Engineer: The target is a tail assembly chaperone from an unclassified Caudoviricetes phage, possibly just one domain of it. The binder is a 64-residue minibinder.

Target sequence: MSLEPSEWAQLARRLWTLSKELHAEPLVFERYPYAVFRDRKRTYDRARAKALLRAPIRDPNDESRKMNADDRDAWVESQPEVMAAFEEYMVAEVAYEYFKETVWNRKLETEILRTLSADKRAELNVT

Starting binder: MSKKELQFAVYGGAEMLKKILRDQGKYDAANTMAELMRANRTGRVTRRLINKVERVFSKLRAEQ

Here is the predicted structure of the unmutated complex.
């Protein structure tokens, strides 16, 4: 069974809303999504670097041909451990962007409303 | 957002809530979030699991 996009959106909103309501430590709530993102990126970078040490010098299908930089990069990114780490990094990146958008949009919305209120008062005073 | 991006947002939200619940000693609820995280990654989020998650939400709200 597969959820509709609107059901996924509702589930995401409820999870993040409850997280905001239930946290005891504001810094934990605000910093944890970024910390997870940083950790997954670091893990990916390390997996990539480790795979590069194992990358062939010669084309596996033609040992007379030396692999160029693009060939080696493609080989590295194709390794199962690198692909898995990349997927976890992408999941964490999207989750962090979603978190930022939720917190950021509320802050931006508050600043917009404050600015609009000031402009409205100025408009009324002119009139 | 695409469906896939929304699934990633759900994963992150479950992970965040799991962290909070574990810090509060609410291990059964945190384990349900872990179930959701695993099912999300394998593409096996079922209606039964969603109902279980909804019961956790209701319990947490009642405890506030």

Where does it sit?

Analyst: On a mostly helical site. The binder's first helix lies along the target's Trp8, Leu15, Trp16 and Ser19, and also reaches Tyr32, Val94 and Tyr98. Its third helix runs past the target's Arg14 and Leu18. Every structure and binding effect here is computed, not measured.

Engineer: Characterise the effect of changing the binder's Glu5 to Leu, Val10 to Asn and Asn40 to Met together.

Analyst: Strongly unfavourable: predicted binding suffers. Position 5 shifts from the target's Val94 to Ala95 and Tyr98, and Met40 packs on its Trp8, which binder residues 3 and 7 leave. Asn10 gains backbone hydrogen bonds but loses the target's Leu15. Burying a polar group in that hydrophobic patch may be costly, though no substitution is isolated.

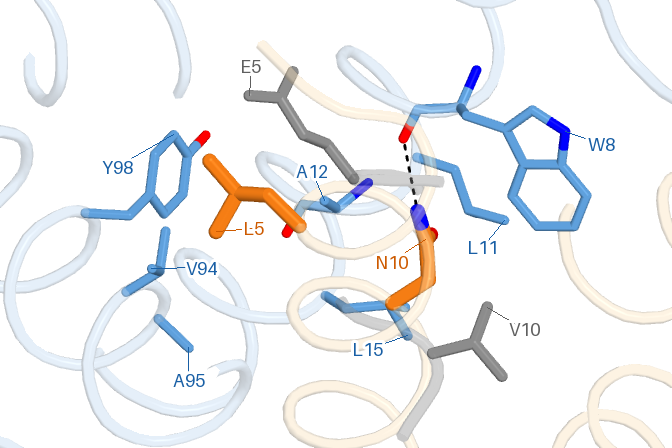
Val10 to Asn and Glu5 to Leu near the target's Trp8, Leu15 and Tyr98, with old side chains gray, new ones orange and target residues blue. Throughout, dashed lines are the polar contacts of just the one model drawn; the text follows the consensus of the predictions, so the two can differ.

Engineer: Would the binder do better or worse after Gly13 to Tyr?

Analyst: Much worse, apparently, with no reliable binding mode predicted. Gly13, in the first helix, just grazes the target's Leu15, Trp16 and Ser19. There is probably no room for a ring.

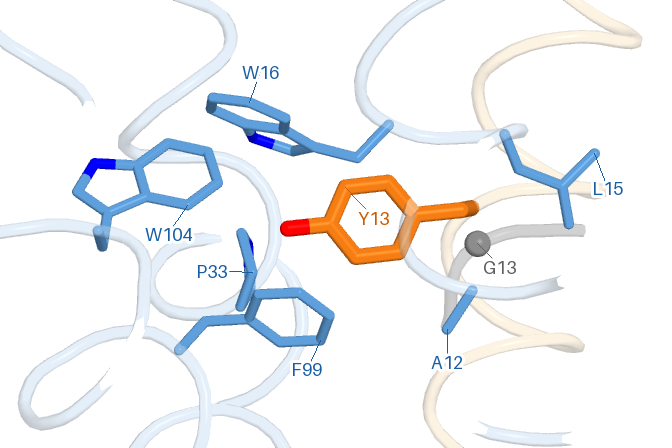
Gly13 to Tyr, with the target's Leu15 and Trp16.

Engineer: Is Gln24 to Leu neutral for binding?

Analyst: No, it's predicted to be very detrimental, and the binder's placement becomes uncertain. Gln24 hydrogen-bonds to the backbone of the target's Leu22. A leucine side chain cannot, which may explain the loss.

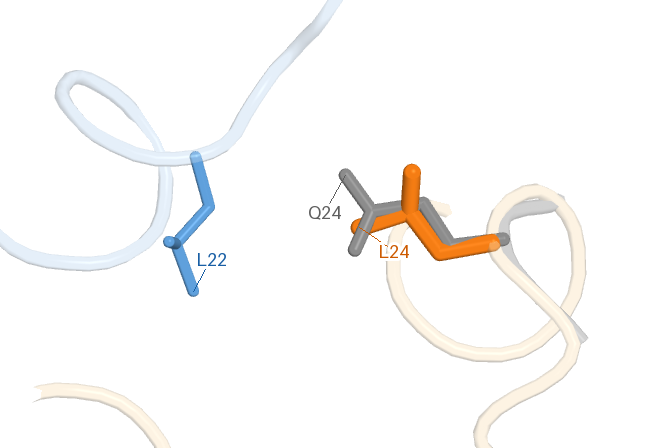
Gln24 to Leu, overlaid on the earlier pose, beside the target's Leu22.

Engineer: Characterise the effect of Ala9 to Ile.

Analyst: Highly unfavourable: the prediction gives no dependable complex. Ala9 packs on the target's Tyr98 while its backbone hydrogen-bonds to Trp16. A branched side chain likely prevents so close an approach.

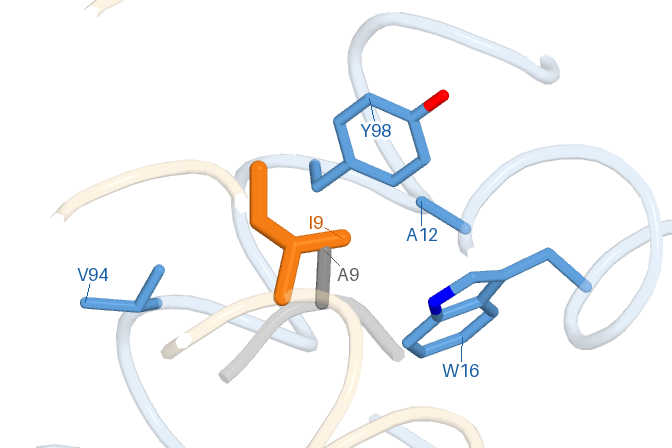
Ala9 to Ile, with the target's Trp16 and Tyr98.

Engineer: Better or worse after Lys3 to Ala, Leu36 to Phe and Arg47 to Phe?

Analyst: Better, as predicted, so this variant becomes the baseline. Position 3 trades the target's Ser2 and Trp8 for Pro5. Phe36 only brushes the target's Leu11 and Leu15, where leucine packed. Phe47 keeps the target's Met1 but gives up a salt bridge to Glu7. The binder's Arg41 gains contact with the target's Val91, while its Val45 and Phe57 lose some packing. These contacts don't explain the gain, and no single substitution can take credit.

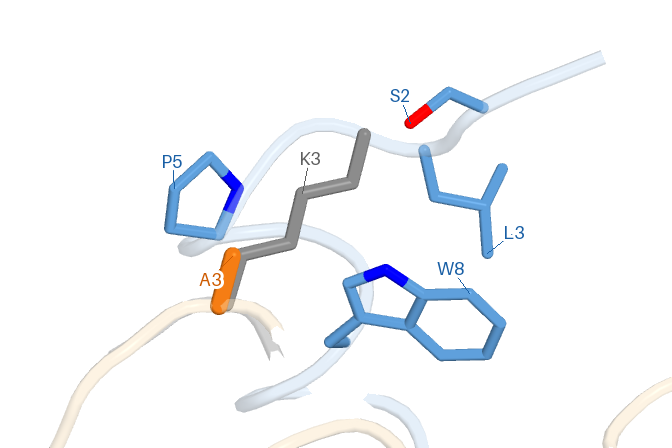
Lys3 to Ala, with the target's Ser2, Pro5 and Trp8.

Engineer: Is combining Glu5 to Tyr, Gly43 to Ser and Glu54 to Tyr neutral?

Analyst: No, it's expected to do severe harm, leaving no trustworthy pose. In the baseline, Glu5 rests on the target's Val94, the loop residue Gly43 grazes its Met1, and Glu54 forms a salt bridge with its Arg14. Losing that charge pair is one possible cause.

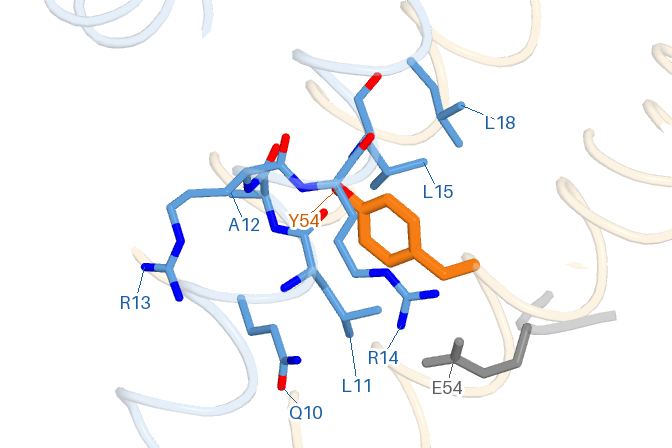
Glu54 to Tyr, overlaid on the earlier pose, near the target's Leu11 and Arg14.

Engineer: Characterise the effect of Phe8 to Ala.

Analyst: Favourable: predicted binding improves, and this is the new baseline. Ala8 still packs on the target's Val91 and Val94, so the ring seems dispensable, and alanine suits a helix. The binder's Asn40 gains packing on the target's Trp8, though its Arg41 loses Glu87 and Val91. Perhaps the smaller residue lets the helix settle more comfortably.

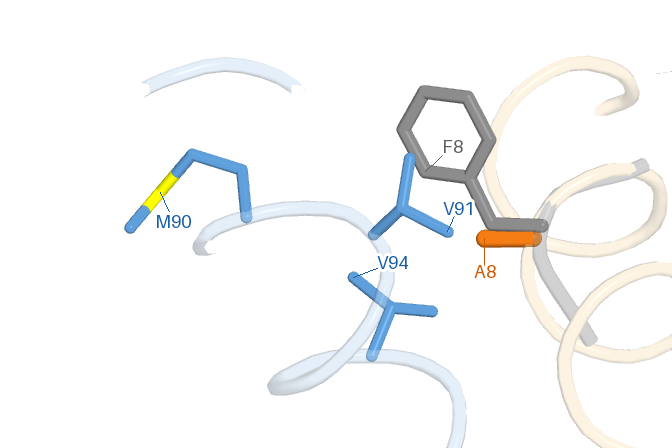
Phe8 to Ala, with the target's Met90, Val91 and Val94.

Engineer: Better or worse with Met1 to Leu, Met16 to Thr and Ile20 to Leu?

Analyst: Far worse, with no convincing complex predicted. The binder's Met1 packs on the target's Tyr98, and Ile20 on its Ser19, Leu22 and His23. Met16 reaches among the target's Trp16, Ser19, Phe29, Tyr32 and Pro33. A short, polar threonine would probably leave that pocket underfilled, but the other substitutions may contribute.

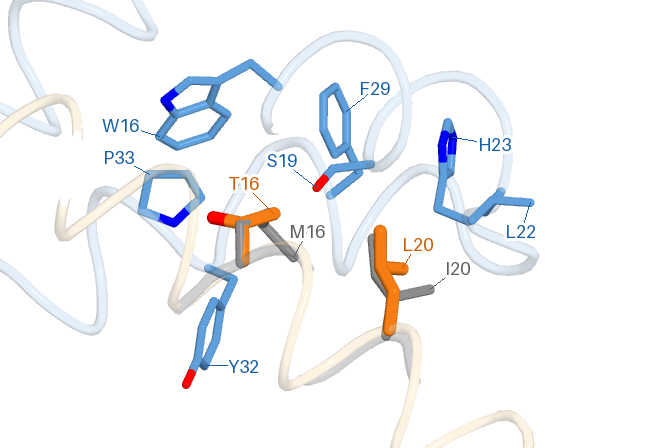
Met16 to Thr and Ile20 to Leu, overlaid on the earlier pose, with the target's Trp16, Leu22, Phe29 and Tyr32.

Engineer: Is Met16 to Trp alone neutral?

Analyst: No, it's very damaging in the prediction, and the binder has no clear placement. Flexible methionine can thread between the target's aromatic rings, where a rigid indole probably cannot fit.

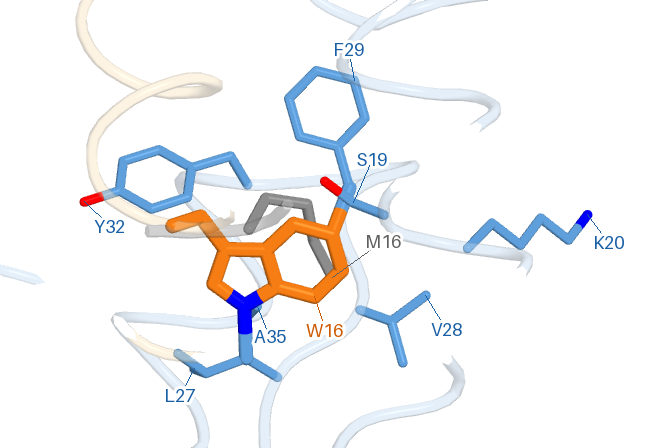
Met16 to Trp, with the target's Ser19, Phe29 and Tyr32.

Engineer: Characterise the effect of Leu6 to Phe.

Analyst: Very unfavourable: modelled binding drops sharply. Leu6 packs on the target's Pro5, Trp8 and Ala9, while phenylalanine keeps only the latter two. The flat ring seems a poorer match for that niche.

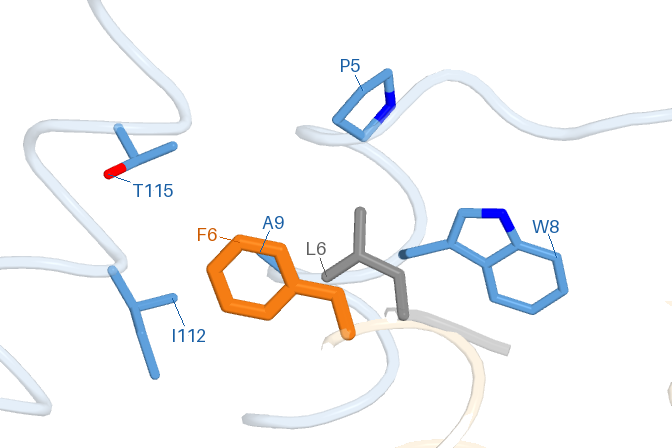
Leu6 to Phe, with the target's Pro5, Trp8 and Ala9.

Engineer: Better or worse after Glu54 to Ala?

Analyst: Much worse, with no credible pose computed. This removes the third helix's salt bridge to the target's Arg14 without adding bulk, suggesting that the charge pair itself matters.

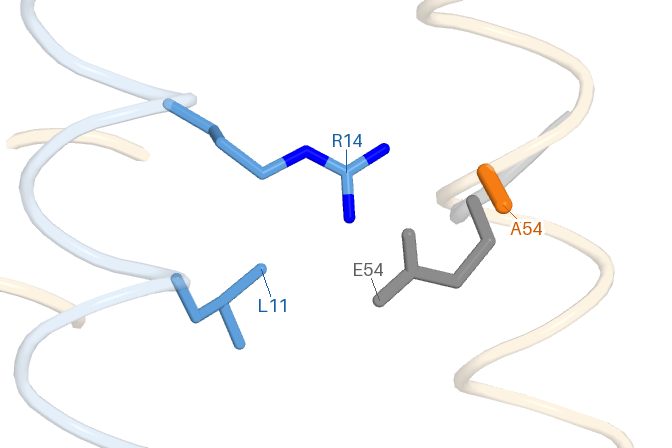
Glu54 to Ala, with the target's Leu11 and Arg14.

Engineer: Is Ile20 to Val neutral?

Analyst: Yes, predicted binding is about the same, and the baseline keeps isoleucine. Valine is also branched and hydrophobic, and still meets the target's Ser19, Leu22 and His23, so the extra carbon appears to add little.

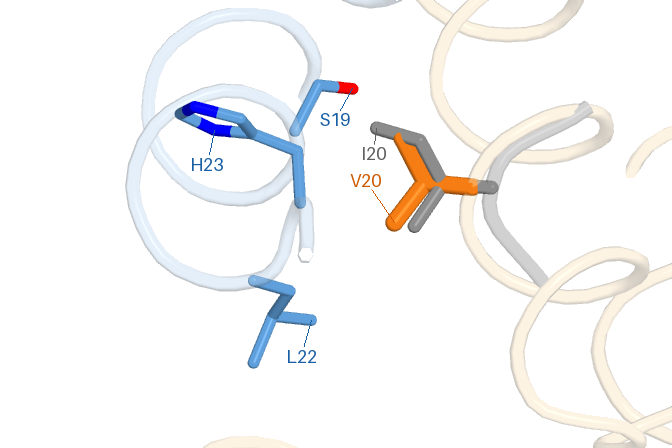
Ile20 to Val, with the target's Ser19, Leu22 and His23.

Engineer: Characterise the effect of Leu6 to Val.

Analyst: Strongly unfavourable: the predicted docking becomes unreliable. Valine may be too short to span the target's Pro5, Trp8 and Ala9, and it favours helices less. With phenylalanine also faring badly, leucine's shape seems important.

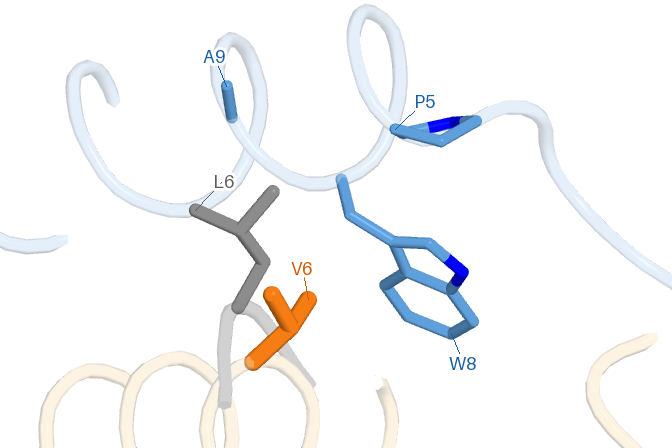
Leu6 to Val, overlaid on the earlier pose, with the target's Pro5, Trp8 and Ala9.

Engineer: Better or worse after Arg61 to Gln?

Analyst: Neither, it's expected to be similar, and the baseline stands. Arg61 packs on the target's Leu18 and pairs with its Glu21, whereas glutamine merely skims Arg14 and Leu18. That salt bridge, near the binder's end, apparently contributes little.

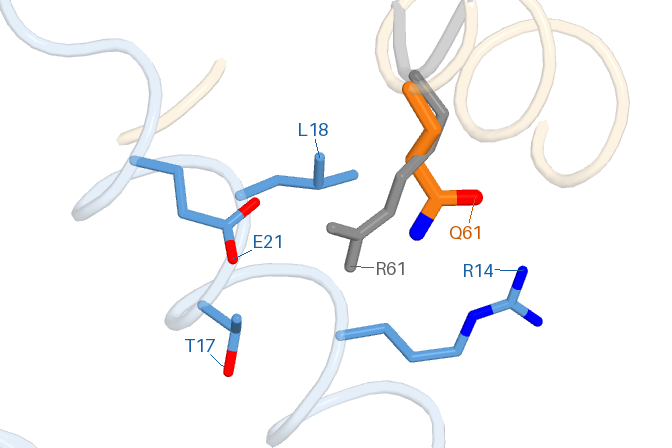
Arg61 to Gln, with the target's Arg14, Leu18 and Glu21.

Engineer: Is Glu15 to Lys neutral?

Analyst: No, it's predicted to be highly detrimental, with no well-defined complex. Glu15 packs on the target's Val36 and forms a salt bridge with its Arg40. Reversing the charge likely turns attraction into repulsion.

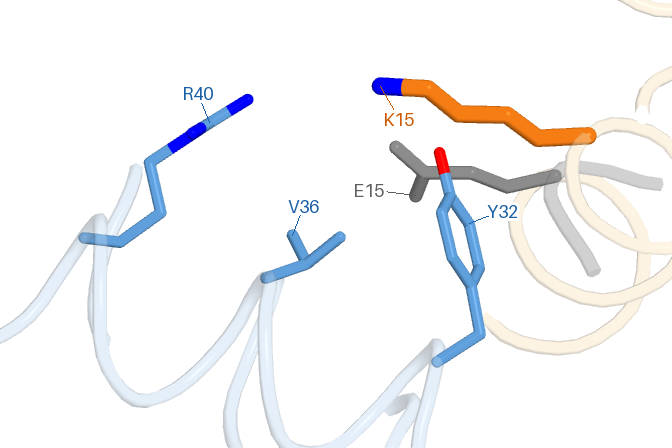
Glu15 to Lys, with the target's Val36 and Arg40.

Engineer: Characterise the effect of Phe57 to Trp.

Analyst: Unfavourable: computed binding suffers greatly. Phe57 packs on the target's Arg14, Leu15 and Leu18. Tryptophan adds a hydrogen bond to the Arg14 backbone but loses Leu15, as does the binder's Ala14. The larger ring may prise that hydrophobic contact open.

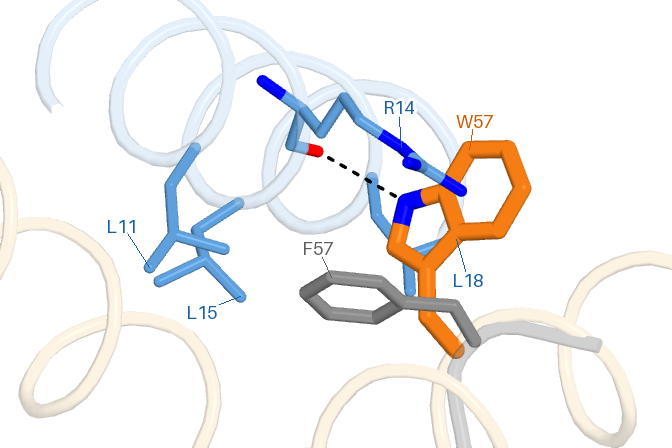
Phe57 to Trp, with the target's Arg14, Leu15 and Leu18.

Engineer: Better or worse after Phe47 to Arg, Glu54 to Trp and Arg61 to Val?

Analyst: Far worse, by prediction. Arg47 restores the salt bridge to the target's Glu7, but Val61 loses the one to Glu21 and hardly reaches Leu18. Trp54 packs on the target's Leu11 and Arg14 without the charge pairing. That loss is a plausible cause given the alanine variant, though it isn't isolated here.

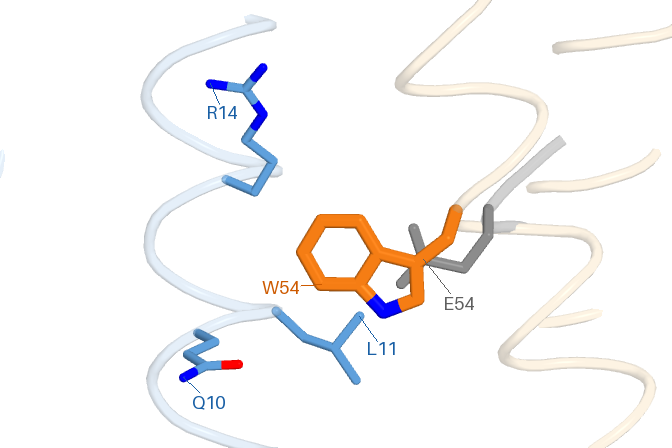
Glu54 to Trp, with the target's Gln10, Leu11 and Arg14.

Engineer: Which design comes out best overall?

Analyst: The baseline carrying Lys3 to Ala, Phe8 to Ala, Leu36 to Phe and Arg47 to Phe. It is predicted to bind better than the start, with a confidently modelled interface.

Final binder: MSAKELQAAVYGGAEMLKKILRDQGKYDAANTMAEFMRANRTGRVTFRLINKVERVFSKLRAEQ

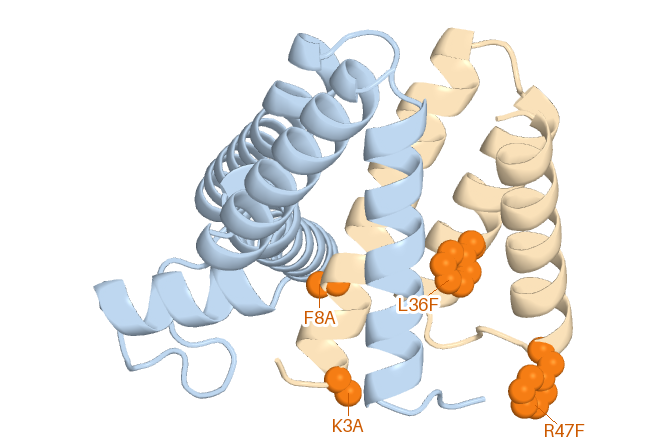
The final complex, with the target pale blue, the binder pale orange and side chains that differ from the start as orange spheres.

Engineer: So what does this target want from a binder?

Analyst: The predictions favour a close-fitting first helix, with small residues at binder positions 8, 9 and 13, leucine at 6 and methionine at 16. Position 20 accepts isoleucine or valine, and 10 is probably best left hydrophobic. On the third helix, they favour Phe57 against the target's Leu15 and Leu18.

Among polar contacts, they favour the binder's Glu15 and Glu54 facing the target's Arg40 and Arg14, and Gln24 reaching the backbone of its Leu22. The binder's Arg61 is more negotiable. They argue against enlarging snug residues, shortening Leu6, or giving up either of those glutamates, even for new packing.